Substitutions in an antibody Fv against an HTH cro/C1-type protein

The target is an HTH cro/C1-type domain-containing protein from Alphaproteobacteria, possibly just one domain of it. Every structure and binding effect here is a computer prediction, with nothing measured.

Target: MKHPVDIHVGSRIRQRRWMTGVTQQQLAEKVGIKFQQIQKYETGMNRVSASRLWDIAEALDVTISFFFEGLDTEAATGEDAQRDFMTDREAMELIRSYYAIPEAQRRRLFELARVLSDVA

Starting design: VH: QVQLRESGPGLVKPSQTLSLTCTVSGDPINAEGVMNNWIRQRPGRGLEWIGYIFDLGLTTYNPSLRSRIAISLETAKNQLSLRLSSVSAADTAIYYCARITGPGADDEDGEQKHFWGQGTLVTVSS VL: DIQMTQSPSSLSASVGDRVTITCRASHNIKKLLNWYQQKPGKAPKLLIYAASVLASGVPSRFSGSGSRTDFTLTISSLQPEDFAAYYCQQFSSSPQTFGQGTRLEIK

Modelled complex:
């Protein structure tokens, strides 16, 4: 079963390689592996180890972070999905913010939220 | 061979959603290693990249438009779609779709090829 | 965003002239640059990709050079059909920005 992150990373590898004009064979030669391994990475068939991803990033002259850009945008595919994504994100940010508050003050914020919800 | 044709309304009212399709003939829309782009050109101005969908689903959008854009593939109709919400007069432009293929497995597949539609004018006016 | 600045904004030249158009990137884009030709009322056409690779079917009088931030498109002997706008575009980072364009007019 292909992990969604492995599929995304593979597609980013293919995209960067493609944009720089490099064939799969040429990338494999730069990294020192078989071209079939590059094909499997690009489709997400094989996971890319951290050390291998480092070598690929160097060969394609990008930082490792390039391969992870855009992961959160894949969920936004239309008005309903876009709205749901934003709602989930807002909720997660609220939760993160709540636990960033010192414990002594969380109780007060919780009571305020309860009062506000009762008025609605 | 491979041909692209944009279609959609010529006129859209402000604040509505602009919806365009690009129909590809001669090749599957969802092929691997293909970048399907939307690009626009406002009257008397240069080209502006809107965004693309790469391979089977990797989307990247122009940050200035990101909150208003959705690009998708409709494989059953072999179409690339663009939705741009909350339009204003600044969105009046000729809209192009462009399909870009590039290097594959070996040197024989090393060429980058571009296929552009003719463009479709969209006017945003009340 | 990476800004792409083309120079000149417009120029006039005669058939047979050598014409040079430049494109400067605000950041190092390596060789990730395309050149396009656009004739009035038509879609852009790829001339050069990867800074210097001539696209299929493009006449050999077109050539590209440069890397990092400074790029040049050269037409070695201008022909009447070369009247058009010319654009560079970077592919190094999102958004894949275009230069503002250069309008080439034939005297």
């Amino acid at each position: 079963m292909k992990h969604p992150v492995d599929i995304h990373v593979g597609s980013r590898i293919r995209q960067r390689r493609w944009m720089t004009g490099v064939t799969q064979q040429q990338l494999a030669e730069k990294v020192g592996i078989k071209f079939q391994q590059i094909q499997k990475y690009e489709t997400g068939m094989n996971r890319v180890s951290a050390s291998r991803l480092w070598d690929i990033a160097e060969a394609l002259d990008v930082t490792i972070s390039f391969f992870f850009e855009g992961l959160d945008t894949e969920a936004a595919t239309g008005e309903d999905a876009q709205r749901d994504f934003m709602t989930d994100r807002e909720a997660m940010e609220l939760i993160r913010s709540y636990y960033a508050i010192p414990e002594a003050q969380r109780r007060r914020l919780f009571e305020l939220a309860r009062v506000l919800s009762d008025v609605a | 061979q491979v041909q692209l044709r944009e279609s959609g309304p010529g006129l859209v009212k402000p604040s509505q959603t602009l919806s365009l399709t690009c129909t590809v003939s001669g090749d599957p829309i969802n092929a691997e290693g293909v970048m399907n782009n939307w690009i626009r050109q406002r009257p008397g101005r240069g080209l502006e990249w809107i965004g693309y969908i790469f391979d089977l689903g990797l989307t990247t959008y122009n940050p200035s438009l990101r909150s208003r854009i959705a690009i998708s593939l409709e494989t059953a109709k072999n179409q690339l779609s663009l939705r741009l919400s909350s339009v204003s007069a600044a969105d009046t432009a000729i809209y192009y779709c462009a399909r870009i293929t590039g290097p594959g497995a070996d040197d024989e597949d090393g060429e980058q090829k571009h296929f552009w539609g003719q463009g479709t004018l969209v006017t945003v006016s009340s | 965003d990476i800004q792409m600045t083309q120079s000149p904004s417009s120029l006039s030249a005669s058939v047979g002239d050598r014409v040079t158009i430049t494109c400067r990137a605000s950041h190092n884009i390596k060789k990730l640059l395309n050149w396009y030709q656009q004739k009035p009322g038509k879609a852009p056409k790829l001339l050069i990709y990867a800074a210097s690779v001539l696209a299929s079917g493009v006449p050999s009088r077109f050539s590209g050079s440069g890397s990092r931030t400074d790029f040049t498109l050269t037409i070695s002997s201008l022909q009447p059909e070369d009247f058009a706008a010319y654009y560079c575009q970077q592919f190094s980072s999102s958004p894949q920005t275009f230069g503002q364009g250069t309008r080439l007019e034939i005297k």

Numbering is sequential along each chain. Antibody residues are marked heavy or light, and unmarked residues belong to the target.

The starting design sits on a target helix that includes Ser11 to Thr20, and on the loop after it. Heavy Met35, Phe54, Ile100 and Pro103 surround Trp18, while heavy Glu32 and Asp55 form salt bridges with Arg14. CDR-H3 follows the target toward Gln26, and the light chain meets Met19, Thr20 and Asp61. Each variant is made from the best design so far and compared with it.

1. What happens with heavy G57I/T59I and light K30N? Neither heavy Gly57 nor heavy Thr59, in CDR-H2, has a steady contact. Light Lys30, in CDR-L1, pairs with Asp61 but lies near the like-charged Arg16. Prediction: the variant ranks better and is carried forward. The pose shifts, heavy Ile57 packs against Ile7 and Ser11, and heavy Ile59 finds no steady partner. Light Asn30 hydrogen-bonds to Asp61. Added packing and relief of charge repulsion may outweigh the hydrogen bonds lost elsewhere.

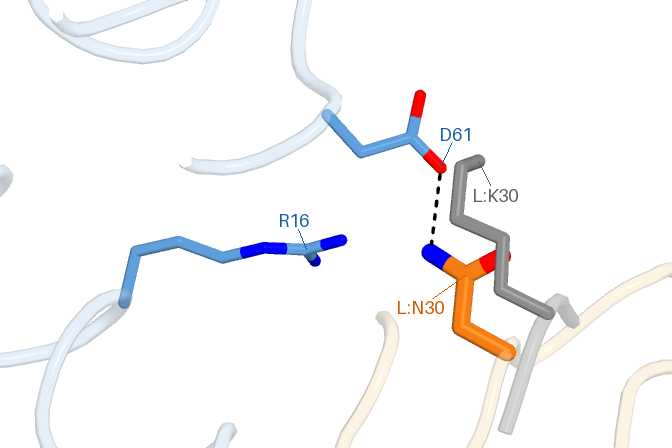
Light K30N beside Arg16 and Asp61, with the old side chain gray, the new one orange and target residues blue. These views use one predicted model apiece and draw its polar contacts as dashes; only those that persist from model to model count as bonds in the text.

2. How does heavy M35Y/F54S/P103V/D106Y fare? Heavy Met35 in CDR-H1, Phe54 in CDR-H2 and Pro103 in CDR-H3 all lie against Trp18. Heavy Phe54 also covers Arg14 and Gln15, heavy Pro103 meets Arg17 and Gly21 to Thr23, and heavy Asp106 grazes Thr23. Prediction: it ranks far worse and is dropped. No reliable pose emerges, so the new contacts are unknown. Changing so much around Trp18 plausibly dismantles its pocket.

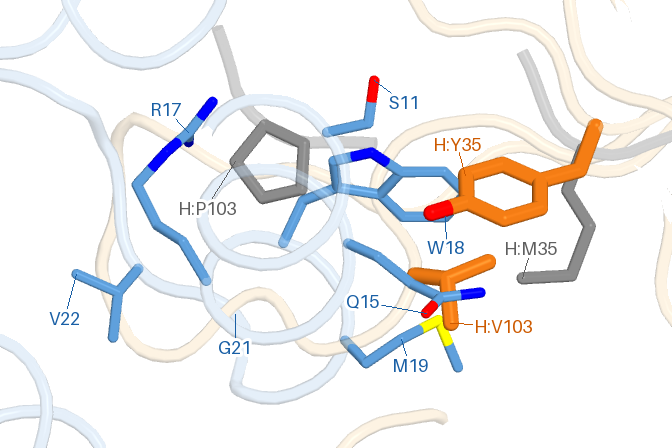
Heavy P103V and M35Y laid onto the earlier pose, near Arg17, Trp18, Met19 and Gly21.

3. What follows from heavy E32N/L58T with light S92L? Heavy Glu32, in CDR-H1, forms a salt bridge with Arg14. Heavy Leu58, in CDR-H2, rests on His8, Ser11 and Arg12, and light Ser92, in CDR-L3, brushes Arg16. Prediction: the set is very damaging and is discarded. The complex cannot be placed with confidence. The lost charge, the shorter side chain on the helix or a greasy group beside Arg16 could each contribute.

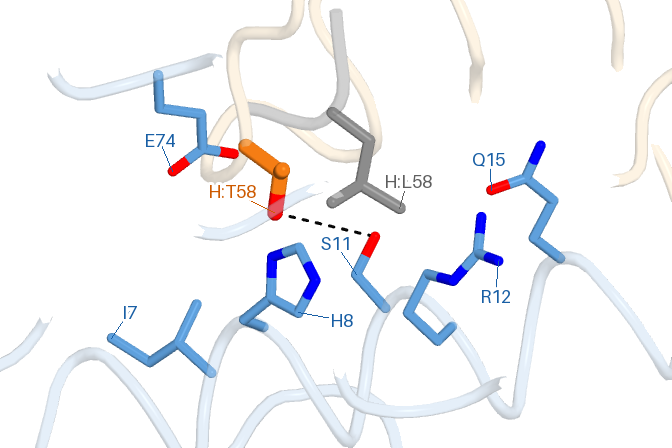
Heavy L58T near His8, Ser11, Arg12 and Gln15.

4. What does heavy F54W/G102R/Q112F do? Heavy Phe54 covers Arg14, Gln15 and Trp18. In CDR-H3, heavy Gly102 only skims Trp18, and heavy Gln112 skims Trp18 and Met19. Prediction: this variant binds better and becomes the best design so far. In a shifted pose, heavy Trp54 covers the same residues and heavy Phe112 packs against Trp18 and Met19. Heavy Arg102 lies on Trp18 and hydrogen-bonds to the backbone of Trp18 and Met19, where carbonyls near a helix end would suit its positive charge. Heavy Leu58 now reaches Gln15, and heavy Asp106 pairs with Arg14. Fuller enclosure of the hydrophobic patch probably helps, though no substitution is tested alone.

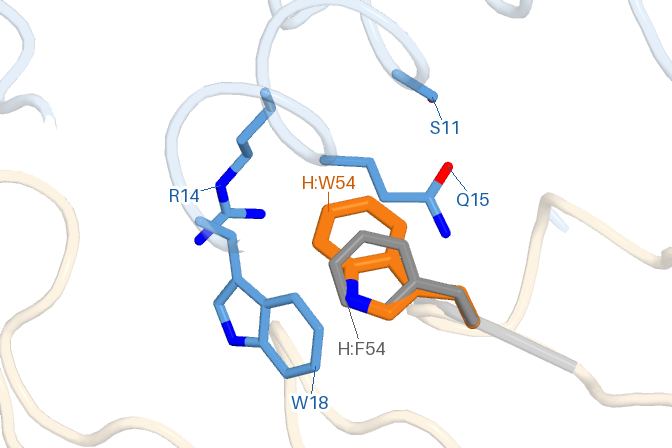
Heavy F54W with Ser11, Arg14, Gln15 and Trp18, the old binder laid onto the new pose.

5. Where does heavy L58I/Y61I/F112H land? Heavy Leu58 spans His8, Ser11, Arg12 and Gln15, heavy Tyr61 in CDR-H2 touches Thr73, and heavy Phe112 covers Trp18 and Met19. Prediction: it ranks far below the best design so far, which stays. Heavy Ile58 misses Gln15, heavy Ile61 loses Thr73, and the smaller, more polar heavy His112 only grazes Met19. The lost packing apparently outweighs new hydrogen bonds from heavy Trp54 to Ser11.

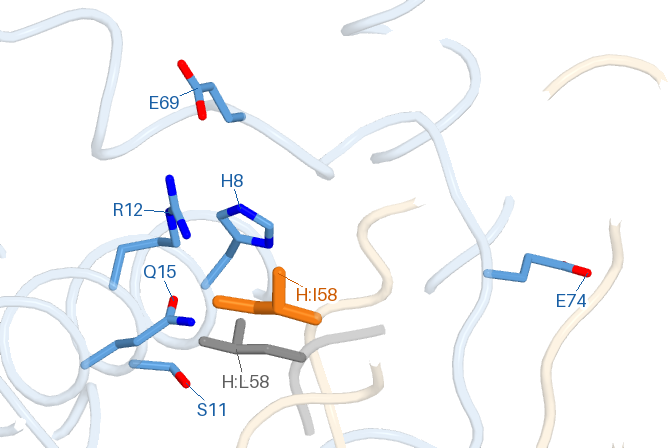
Heavy L58I beside His8, Ser11, Arg12 and Gln15.

6. What about heavy D55E/R102Y/D109R? Heavy Asp55, in CDR-H2, pairs with Arg14, and heavy Arg102 holds the backbone of Trp18 and Met19. Heavy Asp109, in CDR-H3, lightly touches Gly21 and Thr23. Prediction: the variant binds much worse and is set aside. Heavy Glu55 keeps the salt bridge, and heavy Arg109 has no steady partner. Heavy Tyr102 packs on Trp18 and Met19 without the backbone hydrogen bonds. The pose shifts, and heavy Gly33, Met35 and Ile100 lose hold of Trp18, suggesting that the arginine at heavy 102 helps seat the antibody.

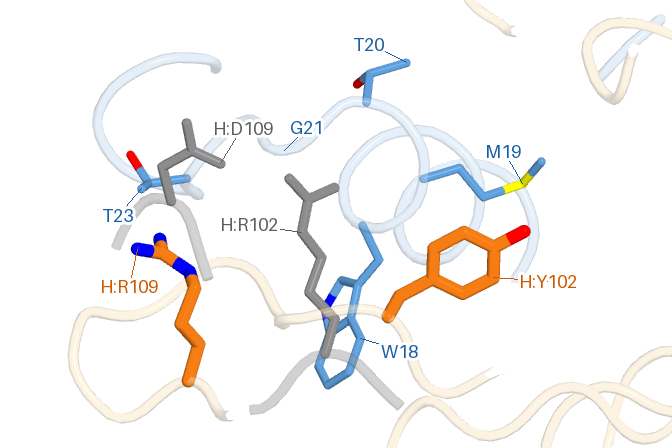
Heavy R102Y and D109R near Trp18, Met19, Gly21 and Thr23.

7. How does heavy L58I/T101V/F112M compare? Heavy Leu58 lies along the helix from His8 to Gln15. Heavy Thr101, in CDR-H3, brushes Trp18, and heavy Phe112 covers Trp18 and Met19. Prediction: it ranks worse and is not kept. Heavy Ile58 again misses Gln15, heavy Val101 remains marginal, and heavy Met112 packs against Trp18 alone. Leucine's shape and phenylalanine's broad face seem to cover this surface more fully.

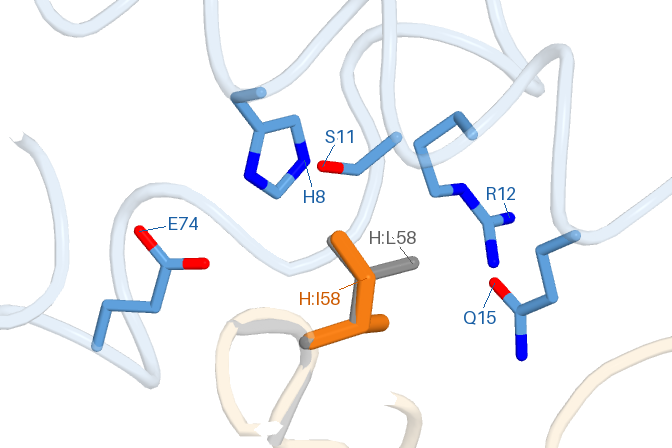
Heavy L58I with His8, Ser11, Arg12, Gln15 and Glu74.

8. What is the effect of heavy D55S/L56G? Heavy Asp55 forms a salt bridge with Arg14, while its neighbor, heavy Leu56, has no steady contact. Prediction: the pair is tolerated, ranking about the same, and is not adopted. Heavy Ser55 gives up the bridge, and heavy Gly56 just reaches Thr77. The bridge may be worth little because it is exposed to water, or because heavy Asp106 also pairs with Arg14.

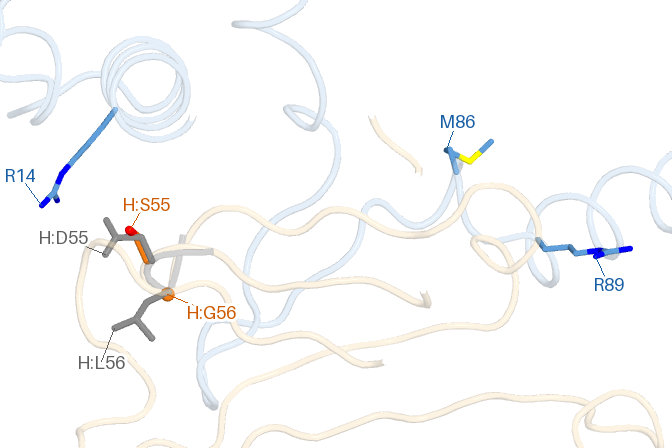
Heavy D55S and L56G with Arg14, Met86 and Arg89.

9. What comes of heavy L58N with light F91L? Heavy Leu58 rests on His8, Ser11, Arg12 and Gln15, and light Phe91, in CDR-L3, rests on Met19. Prediction: the pair is damaging and is left behind. Heavy Asn58 trades its packing for a hydrogen bond to Gln15, and light Leu91 scarcely reaches Met19. That bond probably cannot repay the lost nonpolar contact.

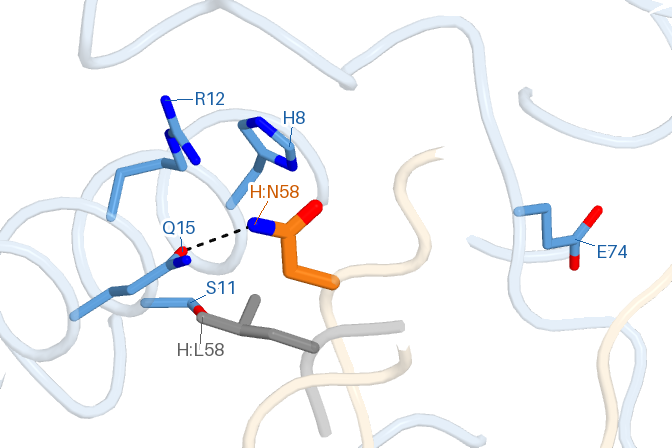
Heavy L58N near His8, Ser11, Arg12 and Gln15.

10. How does heavy A105F with light S92N rank? Heavy Ala105, in CDR-H3, hydrogen-bonds to Arg17 through its backbone. Light Ser92 now bonds to Arg16 through both backbone and side chain. Prediction: the pair is advantageous and joins the best design so far. Heavy Phe105 packs against Arg14, Arg17 and Trp18, while light Asn92 preserves the bonds to Arg16. The ring is the likelier contributor, since aromatic faces suit both arginine and tryptophan, but the substitutions are not separated.

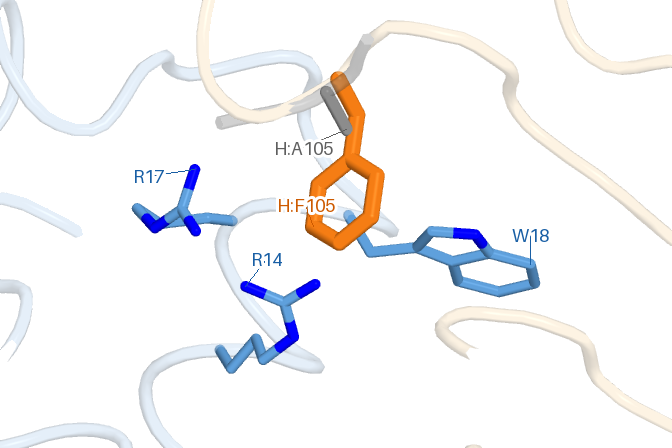
Heavy A105F among Arg14, Arg17 and Trp18.

11. What results from heavy G33D/K113R and light F91Y/Q96F? Heavy Gly33, in CDR-H1, bonds to Trp18 through its backbone, and light Phe91 lies on Met19. Heavy Lys113 in CDR-H3 and light Gln96 in CDR-L3 lack steady contacts. Prediction: the variant ranks better, and all its substitutions are kept. Heavy Asp33 retains the backbone bond and pairs with Arg14, as heavy Asp55 loses its own bridge. Light Phe96 packs against Met19, which light Tyr91 now only grazes, and heavy Arg113 still has no steady partner. A better-placed acid and a new ring on Met19 may explain the gain.

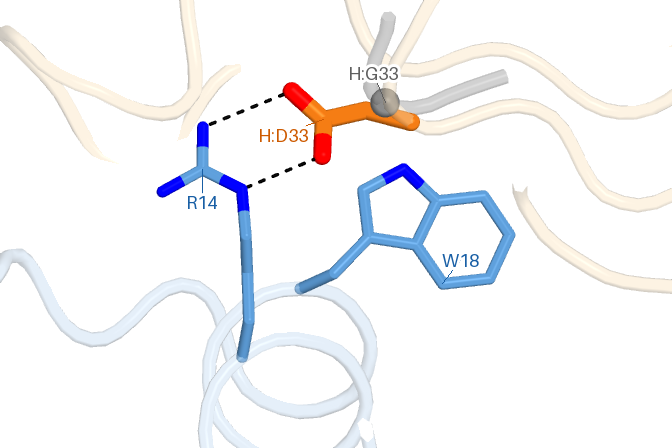
Heavy G33D beside Arg14 and Trp18.

12. What happens with heavy D107T/E108P and light A55G? Heavy Asp107 and Glu108, in CDR-H3, only skim Thr23. Light Ala55, in CDR-L2, has no steady contact. Prediction: the ranking is essentially unchanged, so the best design so far stands. The new residues are just as peripheral, which probably explains the tolerance. Heavy Asp106 exchanges its Arg14 bridge for contacts with Thr23 and the Gln24 backbone.

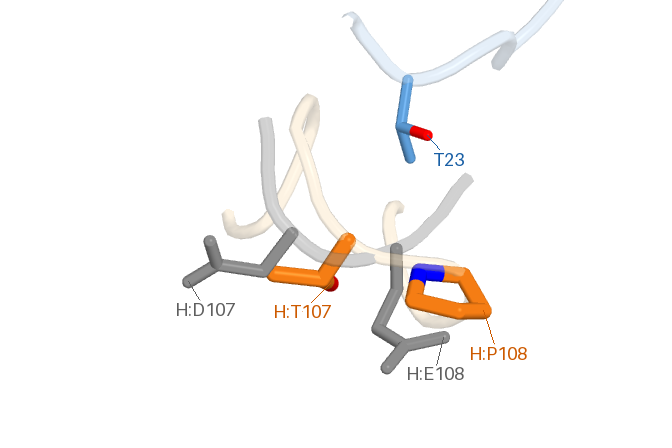
Heavy E108P and D107T near Thr23, the old binder laid onto the new pose.

13. What does heavy G110S with light I29V do? Neither heavy Gly110, in CDR-H3, nor light Ile29, in CDR-L1, steadily touches the target. Prediction: it binds about equally well and is not carried forward. Both replacements also lack steady contacts. Heavy Asp106 again swaps Arg14 for the Gln24 backbone, suggesting that this bridge is dispensable.

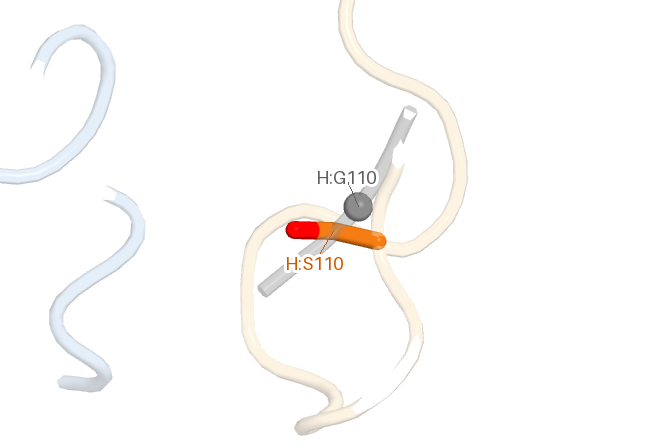
Heavy G110S, with no target residue close enough to draw.

14. How does heavy I57L/L58E/I59L fare? In CDR-H2, heavy Ile57 now only brushes Ser11, heavy Leu58 spans His8 to Gln15, and heavy Ile59 has settled against Thr73, Glu74 and Ala75. Prediction: the variant ranks worse and is dropped. Heavy Glu58 hydrogen-bonds to His8 and Ser11 and keeps some packing, but misses Gln15. Heavy Leu57 grazes Met86, heavy Leu59 grazes Thr73, and heavy Trp54 comes off Arg14. Again, new polar bonds seem not to replace lost packing.

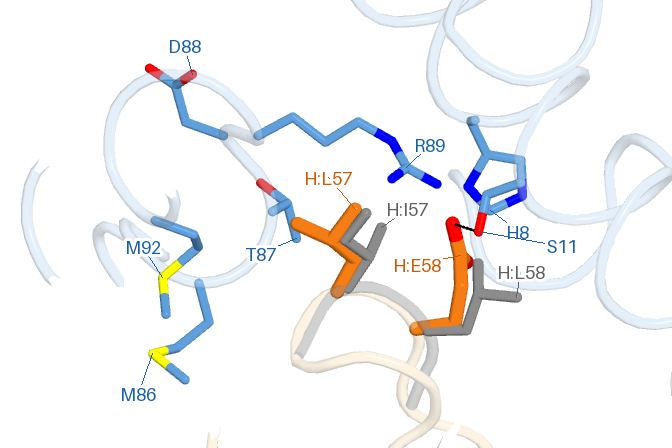
Heavy L58E and I57L near His8, Ser11 and Met86, the old binder laid onto the new pose.

The best design overall is variant 11, carrying heavy G33D/F54W/G57I/T59I/G102R/A105F/Q112F/K113R and light K30N/F91Y/S92N/Q96F. It ranks far better than the start, and its interface is predicted with confidence.

Final design: VH: QVQLRESGPGLVKPSQTLSLTCTVSGDPINAEDVMNNWIRQRPGRGLEWIGYIWDLILITYNPSLRSRIAISLETAKNQLSLRLSSVSAADTAIYYCARITRPGFDDEDGEFRHFWGQGTLVTVSS VL: DIQMTQSPSSLSASVGDRVTITCRASHNINKLLNWYQQKPGKAPKLLIYAASVLASGVPSRFSGSGSRTDFTLTISSLQPEDFAAYYCQQYNSSPFTFGQGTRLEIK

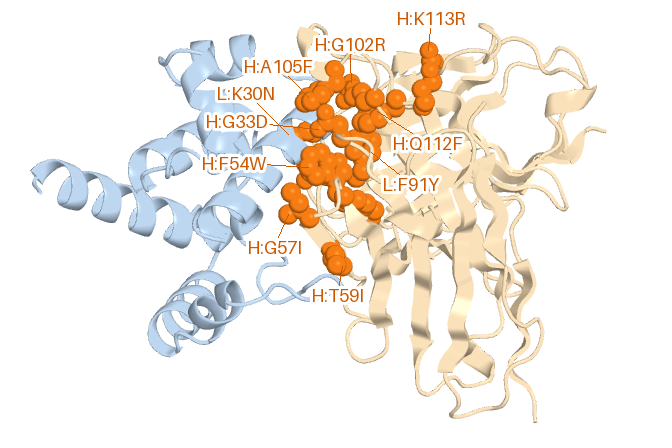
The final complex, target pale blue and binder pale orange, with side chains that differ from the start as orange spheres.

The predictions favor enclosing Trp18 and Met19 with large nonpolar side chains: aromatics at heavy 54, 105 and 112 and light 96, supported by heavy Met35 and Ile100. They favor arginine at heavy 102 for the backbone at the helix end, an acid at heavy 33 for Arg14, and a small polar residue at light 92 for Arg16. Leucine at heavy 58 suits the stretch from His8 to Gln15, and heavy Ile59 and Tyr61 cover the loop around Thr73. Heavy 55, 56, 107, 108 and 110 appear more forgiving.

These preferences come from grouped substitutions, so individual roles remain inferences. Every variant that replaces heavy Leu58, Arg102 or Phe112 ranks worse. The predictions argue against thinning the cover over Trp18 and Met19, and against trading broad packing on the helix for isolated hydrogen bonds.